# Side-chain swaps in a nanobody against a papain-family protein

The target is a chordate peptidase C1A papain C-terminal domain-containing protein.

Target sequence: MEQAFAYIKDNGGIDTEECYPYRAEVLQRAVGTIGPISVSIDASLASFRHYSHGVYDDPKCSPIKENHGVLAVGYGSSNGSDYWLVKNSWGTEWGMEGYIMMSRNKHNHCGIATAAVYPVV

Starting nanobody binder, numbered sequentially like the target: QVQLQESGGGLEQAGDSLRLSCAASGLTSSIFARGWFRQAPGKEREFVAYIDPDGSNTYYTNSVKGRFTISRDNAKNTVYLQMNSLKPEDTAVYYCARFVYVRPSTSPEEYDYWGQGTQVTVSS

Predicted starting complex, target first:
């Protein structure tokens, strides 16, 4: 099994929708085989800042803004909603013990699959 | 904040069955993987079984395959270890542990929270 994966980078805004299913599939495999994967997301919305539980899905969250670095540590489904399990850096009092479920397979919600950085070791 | 509590240990005869439970506290207990480990007197803690967050993937150490089954009830925040066809070699303190990644791990140092353990004793 490969210990390192290629860096996934956003090529700009115009045609990124066609690349998102591939990026999401690569990210899902990486998370399921390596464990934690560094990603960048749009965390600028008040709904994100005040997140407490459930699958986060705010249609205003940008698939192309990258303003906050976090760790994608897992994935799953809850009541038919696919999610990424993400560890935030805002302490254990934020969200679910410092974690957030972010919508997965939904137009690269908050840009999570755009610029994943895989640990080599 | 996160607490894991094992229960269901006891004294059994070889060939008997026993079911261990691991109840977890906290809002996040259902989104993390769980593992069972055991430690016999004078030995290192060893991996027994793993279950991922939704229960779809499980993994077992070879000596328990076909005899032990790990399962979970996420509505109750509880993971179970069904132990059939017990052998004296299964005698140990059994520990429940939490793992934050979806990939299996047999390495105890990768688990971040542990229960206090429950004793299982199997006599011949």

Nothing here was measured in an experiment; all structures and binding effects are computational predictions.

Mutant 1. Let's talk about swapping binder Ile31 to Phe and Tyr101 to Leu. The pair was predicted to hurt binding relative to the starting design, which remained the template, meaning the best design so far. In the template, Ile31 in the binder's CDR1 loop rested on target Leu85, and Tyr101 in CDR3 covered target Gly35, Pro36 and Val73. The mutant could not be placed reliably, so its contacts were unknown.

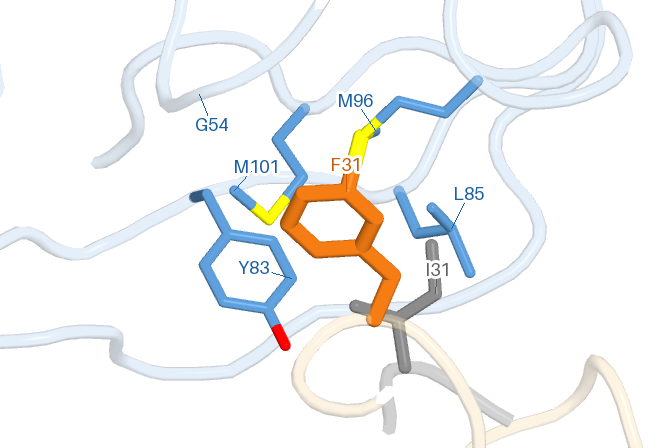
Binder Ile31 to Phe near target Tyr83, Leu85 and Met96, with the old side chain gray, the new one orange and target residues blue. Here and below, any dashes link polar atoms that lie close in one sampled model; the text counts only contacts that most of the models share.

Mutant 2. Scoring binder Ile31 to Phe, Phe32 to Glu and Val102 to Ile suggested much poorer predicted binding. Phe32 had lain against target Leu85 and Tyr99, and Val102 against target Val31, Gly32, Gly74 and Tyr75. Burying a glutamate beside nonpolar side chains may have been costly, but no trustworthy pose supported that inference.

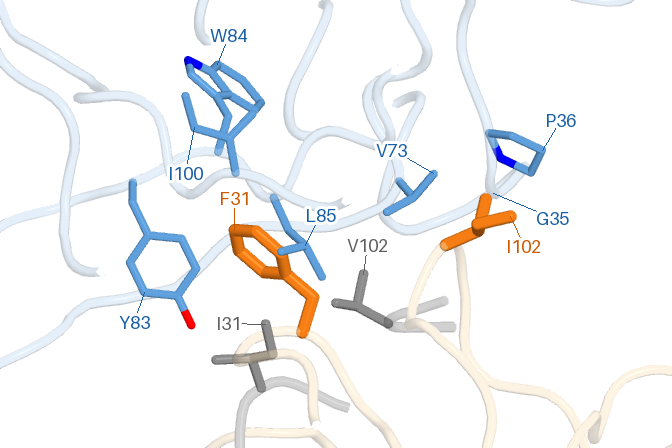
Binder Val102 to Ile and Ile31 to Phe, overlaid on the template's pose, with target Pro36, Val73 and Leu85.

Mutant 3. Under binder Tyr101 to Phe and Arg103 to Tyr, predicted binding was worse. Arg103 in CDR3 had met target Thr33 and Ile34 at the end of a helix, hydrogen bonding to the Ile34 backbone. Losing either that arginine or the Tyr101 hydroxyl could have mattered; the mutant's placement was too uncertain to say.

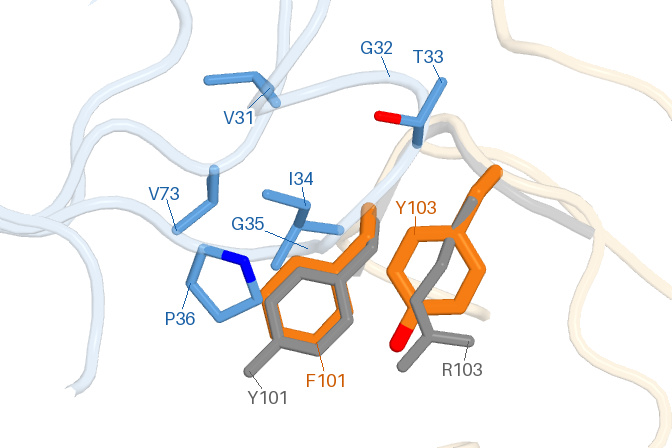
Binder Arg103 to Tyr and Tyr101 to Phe beside target Thr33, Ile34 and Pro36.

Mutant 4. Let's consider binder Thr28 to Leu, Ile31 to Leu and Arg103 to Glu. They were predicted to hurt binding badly. Thr28 in CDR1 had touched target Met96 and hydrogen bonded to target Glu97. A leucine side chain cannot form such a bond, and glutamate reversed the charge at binder position 103. Without a dependable pose, both remained only possible causes.

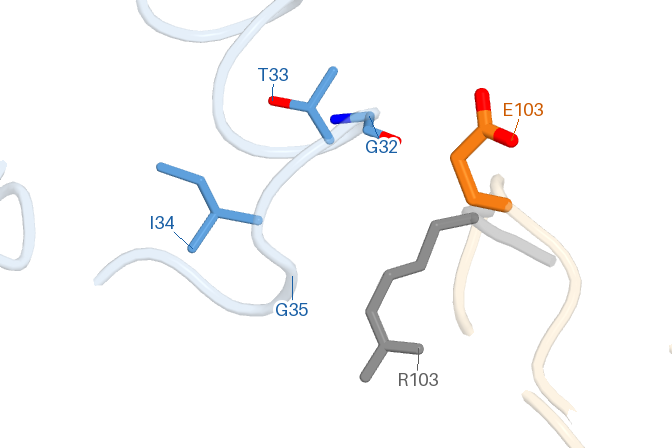
Binder Arg103 to Glu beside target Gly32, Thr33, Ile34 and Gly35.

Mutant 5. Scoring binder Thr28 to Ser and Phe32 to Leu suggested poorer predicted binding. Both swaps trimmed side chains that had packed against the target, the first on its Met96 and the second on its Leu85 and Tyr99. Looser packing was plausible, though the modelled complex was unreliable.

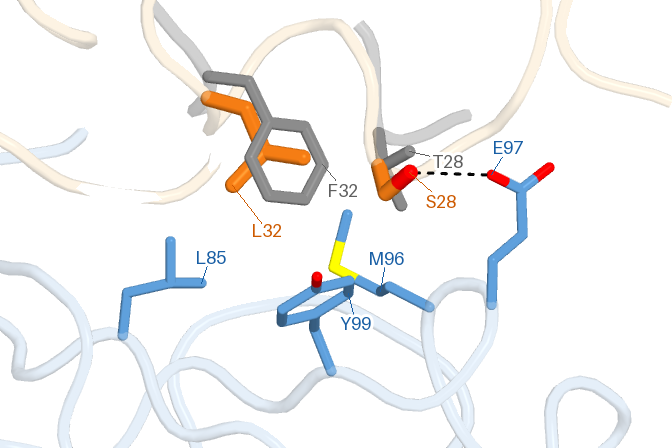
Binder Thr28 to Ser and Phe32 to Leu with target Leu85, Met96, Glu97 and Tyr99.

Mutant 6. Under binder Ile31 to Val and Phe32 to Tyr, computed binding was worse. Both original residues had leaned on target Leu85. Removing a carbon and adding a hydroxyl may have suited that nonpolar spot poorly, but the new contacts could not be established.

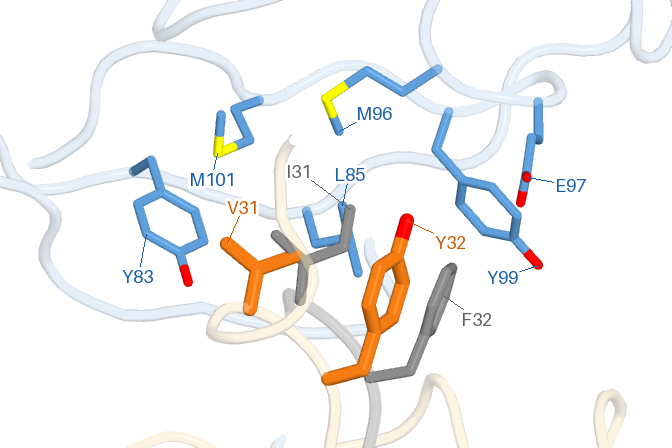
Binder Ile31 to Val and Phe32 to Tyr near target Tyr83, Leu85 and Tyr99.

Mutant 7. Let's talk about binder Phe32 to Trp and Tyr101 to Phe. They hurt predicted binding, and no convincing pose emerged. Keeping both positions aromatic was not enough. Tryptophan may have crowded target Leu85 and Tyr99, or the binder may have missed its tyrosine hydroxyl.

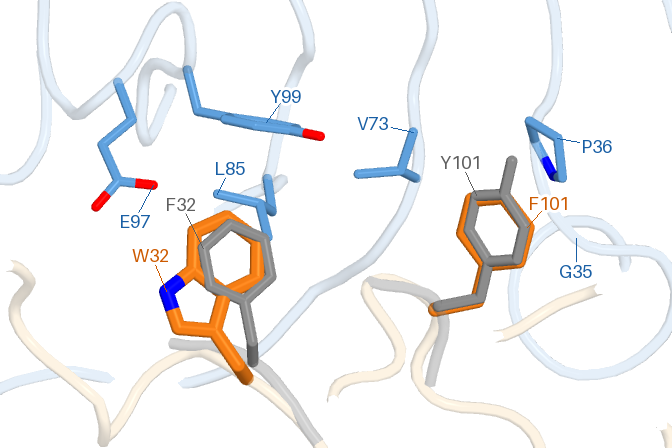
Binder Tyr101 to Phe and Phe32 to Trp with target Pro36, Val73, Leu85 and Tyr99.

Mutant 8. Scoring binder Val100 to Tyr, Tyr101 to Arg and Arg103 to Glu pointed to poorer predicted binding. Val100 had only grazed target Val73, Leu85 and Tyr99, while the other two had made firmer contacts. A charge facing nonpolar target Pro36 and Val73 was one suspect, although the bound arrangement stayed unresolved.

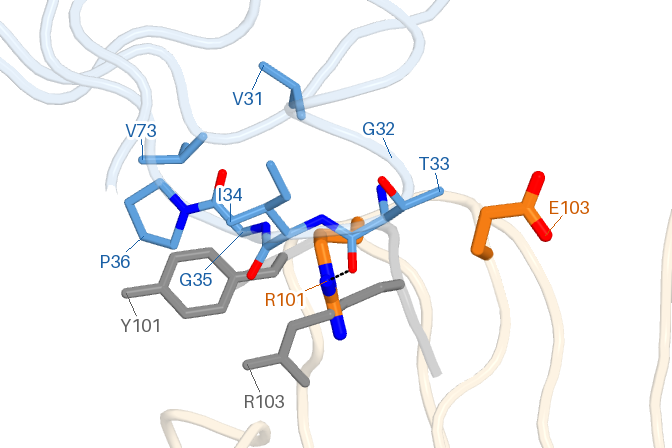
Binder Tyr101 to Arg and Arg103 to Glu beside target Ile34, Pro36 and Val73.

Mutant 9. Under binder Tyr101 to Ala alone, predicted binding was worse. The pose was again uncertain, but this single swap tied the loss to one position. A methyl group probably could not replace the ring's broad contact with target Gly35, Pro36 and Val73.

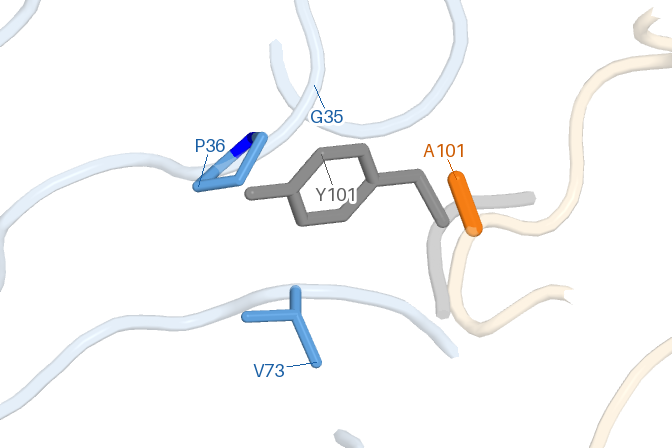
Binder Tyr101 to Ala with target Gly35, Pro36 and Val73.

Mutant 10. Let's turn to binder Arg98 to Ile, Val100 to Trp and Arg103 to Leu. They were predicted to hurt binding severely. The two arginines had supplied a salt bridge to target Glu97 and a hydrogen bond to the target Ile34 backbone. Hydrocarbon side chains can provide neither, though with no reliable pose the bulky tryptophan could not be excluded as a cause.

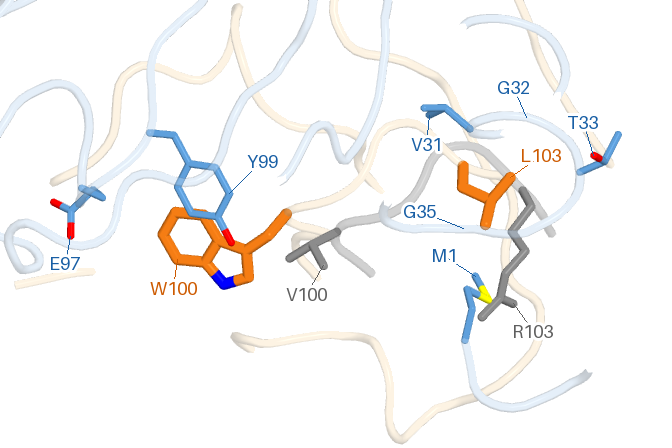
Binder Arg103 to Leu and Val100 to Trp with target Gly32, Thr33, Glu97 and Tyr99.

Mutant 11. Scoring binder Val102 to Thr suggested far better predicted binding, and this mutant became the template. Threonine kept valine's packing on target Gly74 and Tyr75 but left target Val31 and Gly32. It gained a backbone-to-backbone hydrogen bond with target Val73 and another bond to the target Tyr75 backbone. Threonine resembles valine in shape but carries a hydroxyl, which probably suited the available backbone groups of this strand. Elsewhere, binder Asp54 bonded to the target Ser77 backbone, binder Ile31 reached target Met96, and binder Arg103 reached target Gly32.

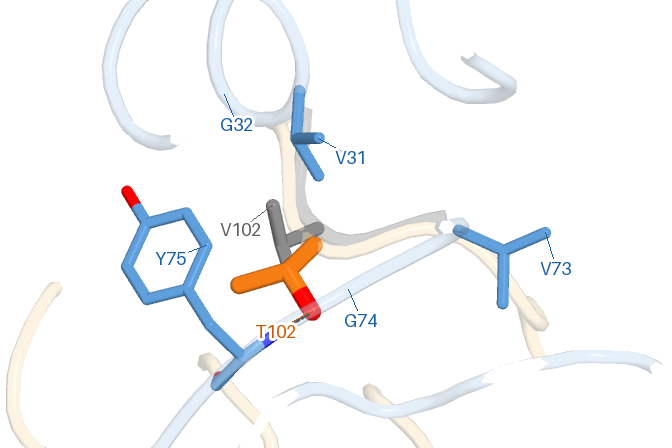
Binder Val102 to Thr beside target Val73, Gly74 and Tyr75.

Mutant 12. Under binder Phe32 to Leu and Pro53 to Ser, predicted binding was better, and both swaps joined the template. Leu32 only brushed target Leu85 and no longer packed on target Tyr99. Ser53 in CDR2 lost proline's faint contact with target Tyr75 and Tyr83. Binder Ile31 also left target Leu85 and Met96, and binder Asp54 lost its bond. The gains centred on target Glu97, which now touched binder Val2 and hydrogen bonded to the backbones of binder Leu27 and Thr28. Perhaps CDR1 had settled differently. Leu32 had also appeared in the poorer mutant 5, so it could not take the credit alone.

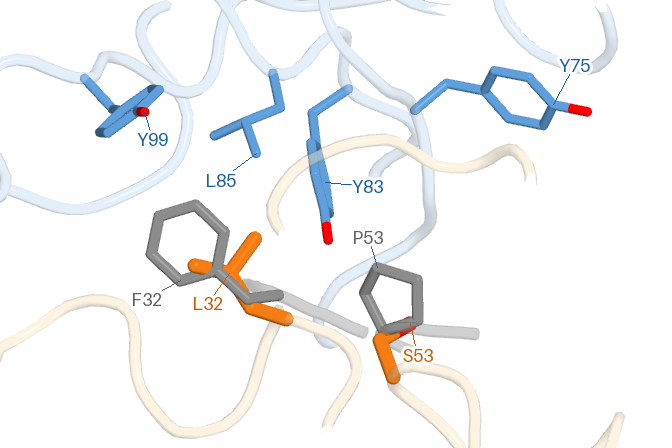
Binder Phe32 to Leu and Pro53 to Ser with target Tyr75, Tyr83, Leu85 and Tyr99.

Mutant 13. Let's talk about binder Arg98 to Phe. It was predicted to hurt binding greatly. In this template Arg98 only skimmed target Tyr99, and the mutant had no credible pose, so contacts did not explain the loss. The arginine may have supported CDR3's shape or complemented the charge of target Glu97.

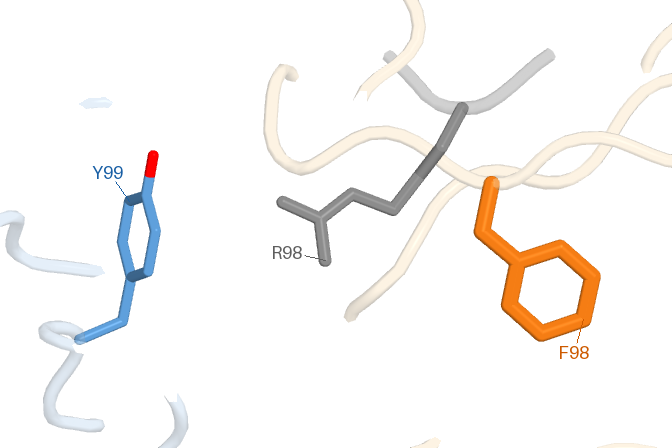
Binder Arg98 to Phe near target Tyr99.

Mutant 14. Scoring binder Leu27 to Asn and Thr28 to His suggested much poorer predicted binding. Position 27 moved from packing on target Met96 to target Glu97, while His28 lay against target His53 and Met96. Both positions lost their hydrogen bonds to target Glu97, and binder Val2 lost its contact there. Those losses apparently outweighed gains elsewhere, including a bond from binder Ser53 to target Tyr83.

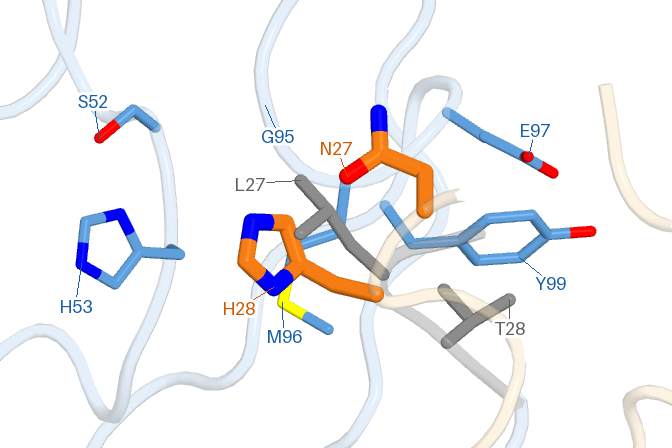
Binder Thr28 to His and Leu27 to Asn beside target His53, Met96 and Glu97.

Mutant 15. Under binder Leu27 to Asn and Tyr101 to Leu, modelled binding was worse. Asn27 still touched target Met96, but the backbone bonds from binder positions 27 and 28 to target Glu97 disappeared. Leu101 retained target Pro36 and Val73 without reaching target Gly35. Renewed packing by binder Ile31 on target Leu85 and Met96 seemingly did not compensate.

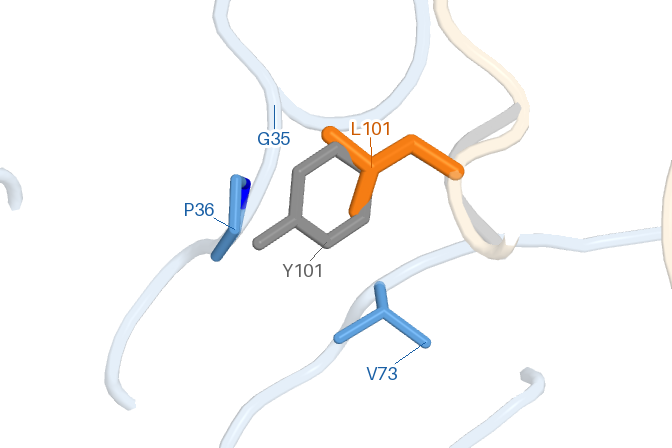
Binder Tyr101 to Leu with target Gly35, Pro36 and Val73.

Mutant 16. Let's consider binder Gly26 to Ile and Tyr101 to Lys. They sharply hurt predicted binding and left the pose in doubt. Gly26 had scarcely met target Glu97, but a branched residue there may have strained CDR1. Lysine also put a charge where the ring had covered nonpolar target Pro36 and Val73.

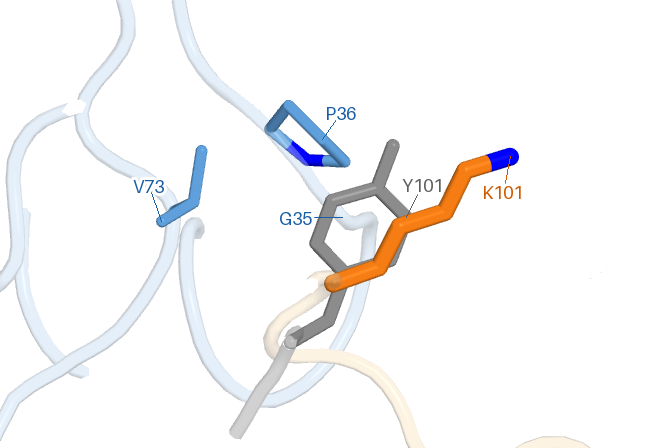
Binder Tyr101 to Lys with target Gly35, Pro36 and Val73.

Mutant 17. Scoring binder Leu27 to Arg, Thr28 to Met and Phe99 to Arg suggested better predicted binding, and all three entered the template. Arg27 kept target Met96 and added target His53, while Met28 spread over target Met96, Glu97 and Tyr99. Both positions lost their hydrogen bonds to target Glu97, but binder Arg98 regained its salt bridge there. That bridge and the reach of two long, flexible side chains may have offset the losses and the unfavorable approach of binder Asp112 to the same glutamate. Binder position 99 had no lasting target contact before or after, and no swap's share was isolated.

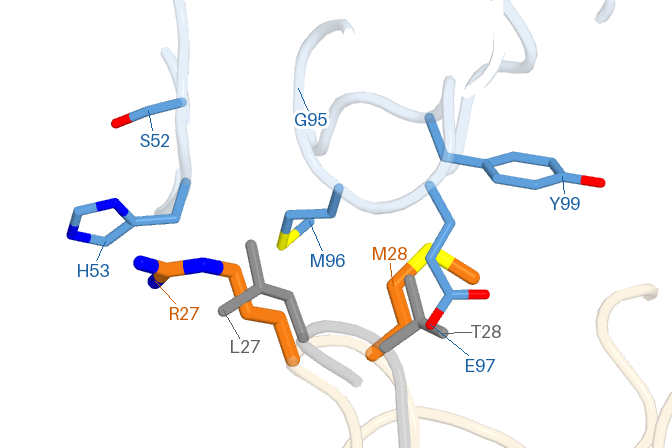
Binder Thr28 to Met and Leu27 to Arg beside target His53, Met96, Glu97 and Tyr99.

Mutant 18. Under binder Arg27 to His, Leu32 to Val and Arg103 to Tyr, predicted binding was worse. His27 kept arginine's partners, while Val32 lost the light touch on target Leu85. Tyr103 exchanged target Thr33 for target Pro36 and lost the hydrogen bond to the target Ile34 backbone, a plausible but unisolated cause.

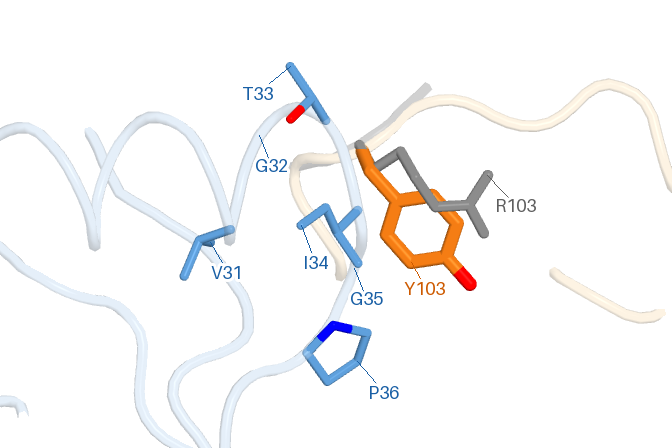
Binder Arg103 to Tyr beside target Thr33, Ile34, Gly35 and Pro36.

The best design was mutant 17, with far better predicted binding than the start. It carried binder Leu27 to Arg, Thr28 to Met, Phe32 to Leu, Pro53 to Ser, Phe99 to Arg and Val102 to Thr, and its interface was modelled with confidence.

Final sequence: QVQLQESGGGLEQAGDSLRLSCAASGRMSSILARGWFRQAPGKEREFVAYIDSDGSNTYYTNSVKGRFTISRDNAKNTVYLQMNSLKPEDTAVYYCARRVYTRPSTSPEEYDYWGQGTQVTVSS

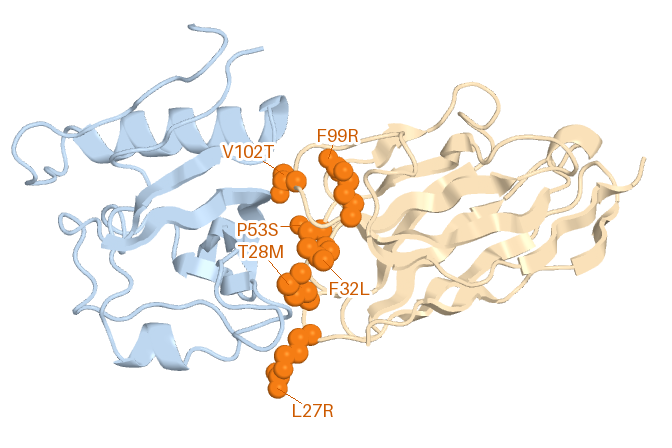
The final complex, with the target pale blue, the binder pale orange and side chains differing from the start as orange spheres.

In CDR3, the predictions favor a small, hydroxyl-bearing Thr102 against the target's Val73 to Tyr75 strand, the clearest single gain. They also favor aromatic binder Tyr101 over target Pro36 and Val73, binder Arg103 bonding to the target Ile34 backbone, and positive binder Arg98 near target Glu97. In CDR1 they favor long side chains at 27 and 28 around target Met96, and retaining binder Ile31, which finished against target Tyr83 and Met101.

The predictions disfavor removing the ring at binder 101 or putting phenylalanine at binder 98, each tested alone. On the weaker evidence of combined swaps, they also disfavor replacing binder Arg103, placing charges at binder 32 or 101, and giving up hydrogen bonds to target Glu97 without supplying another polar partner.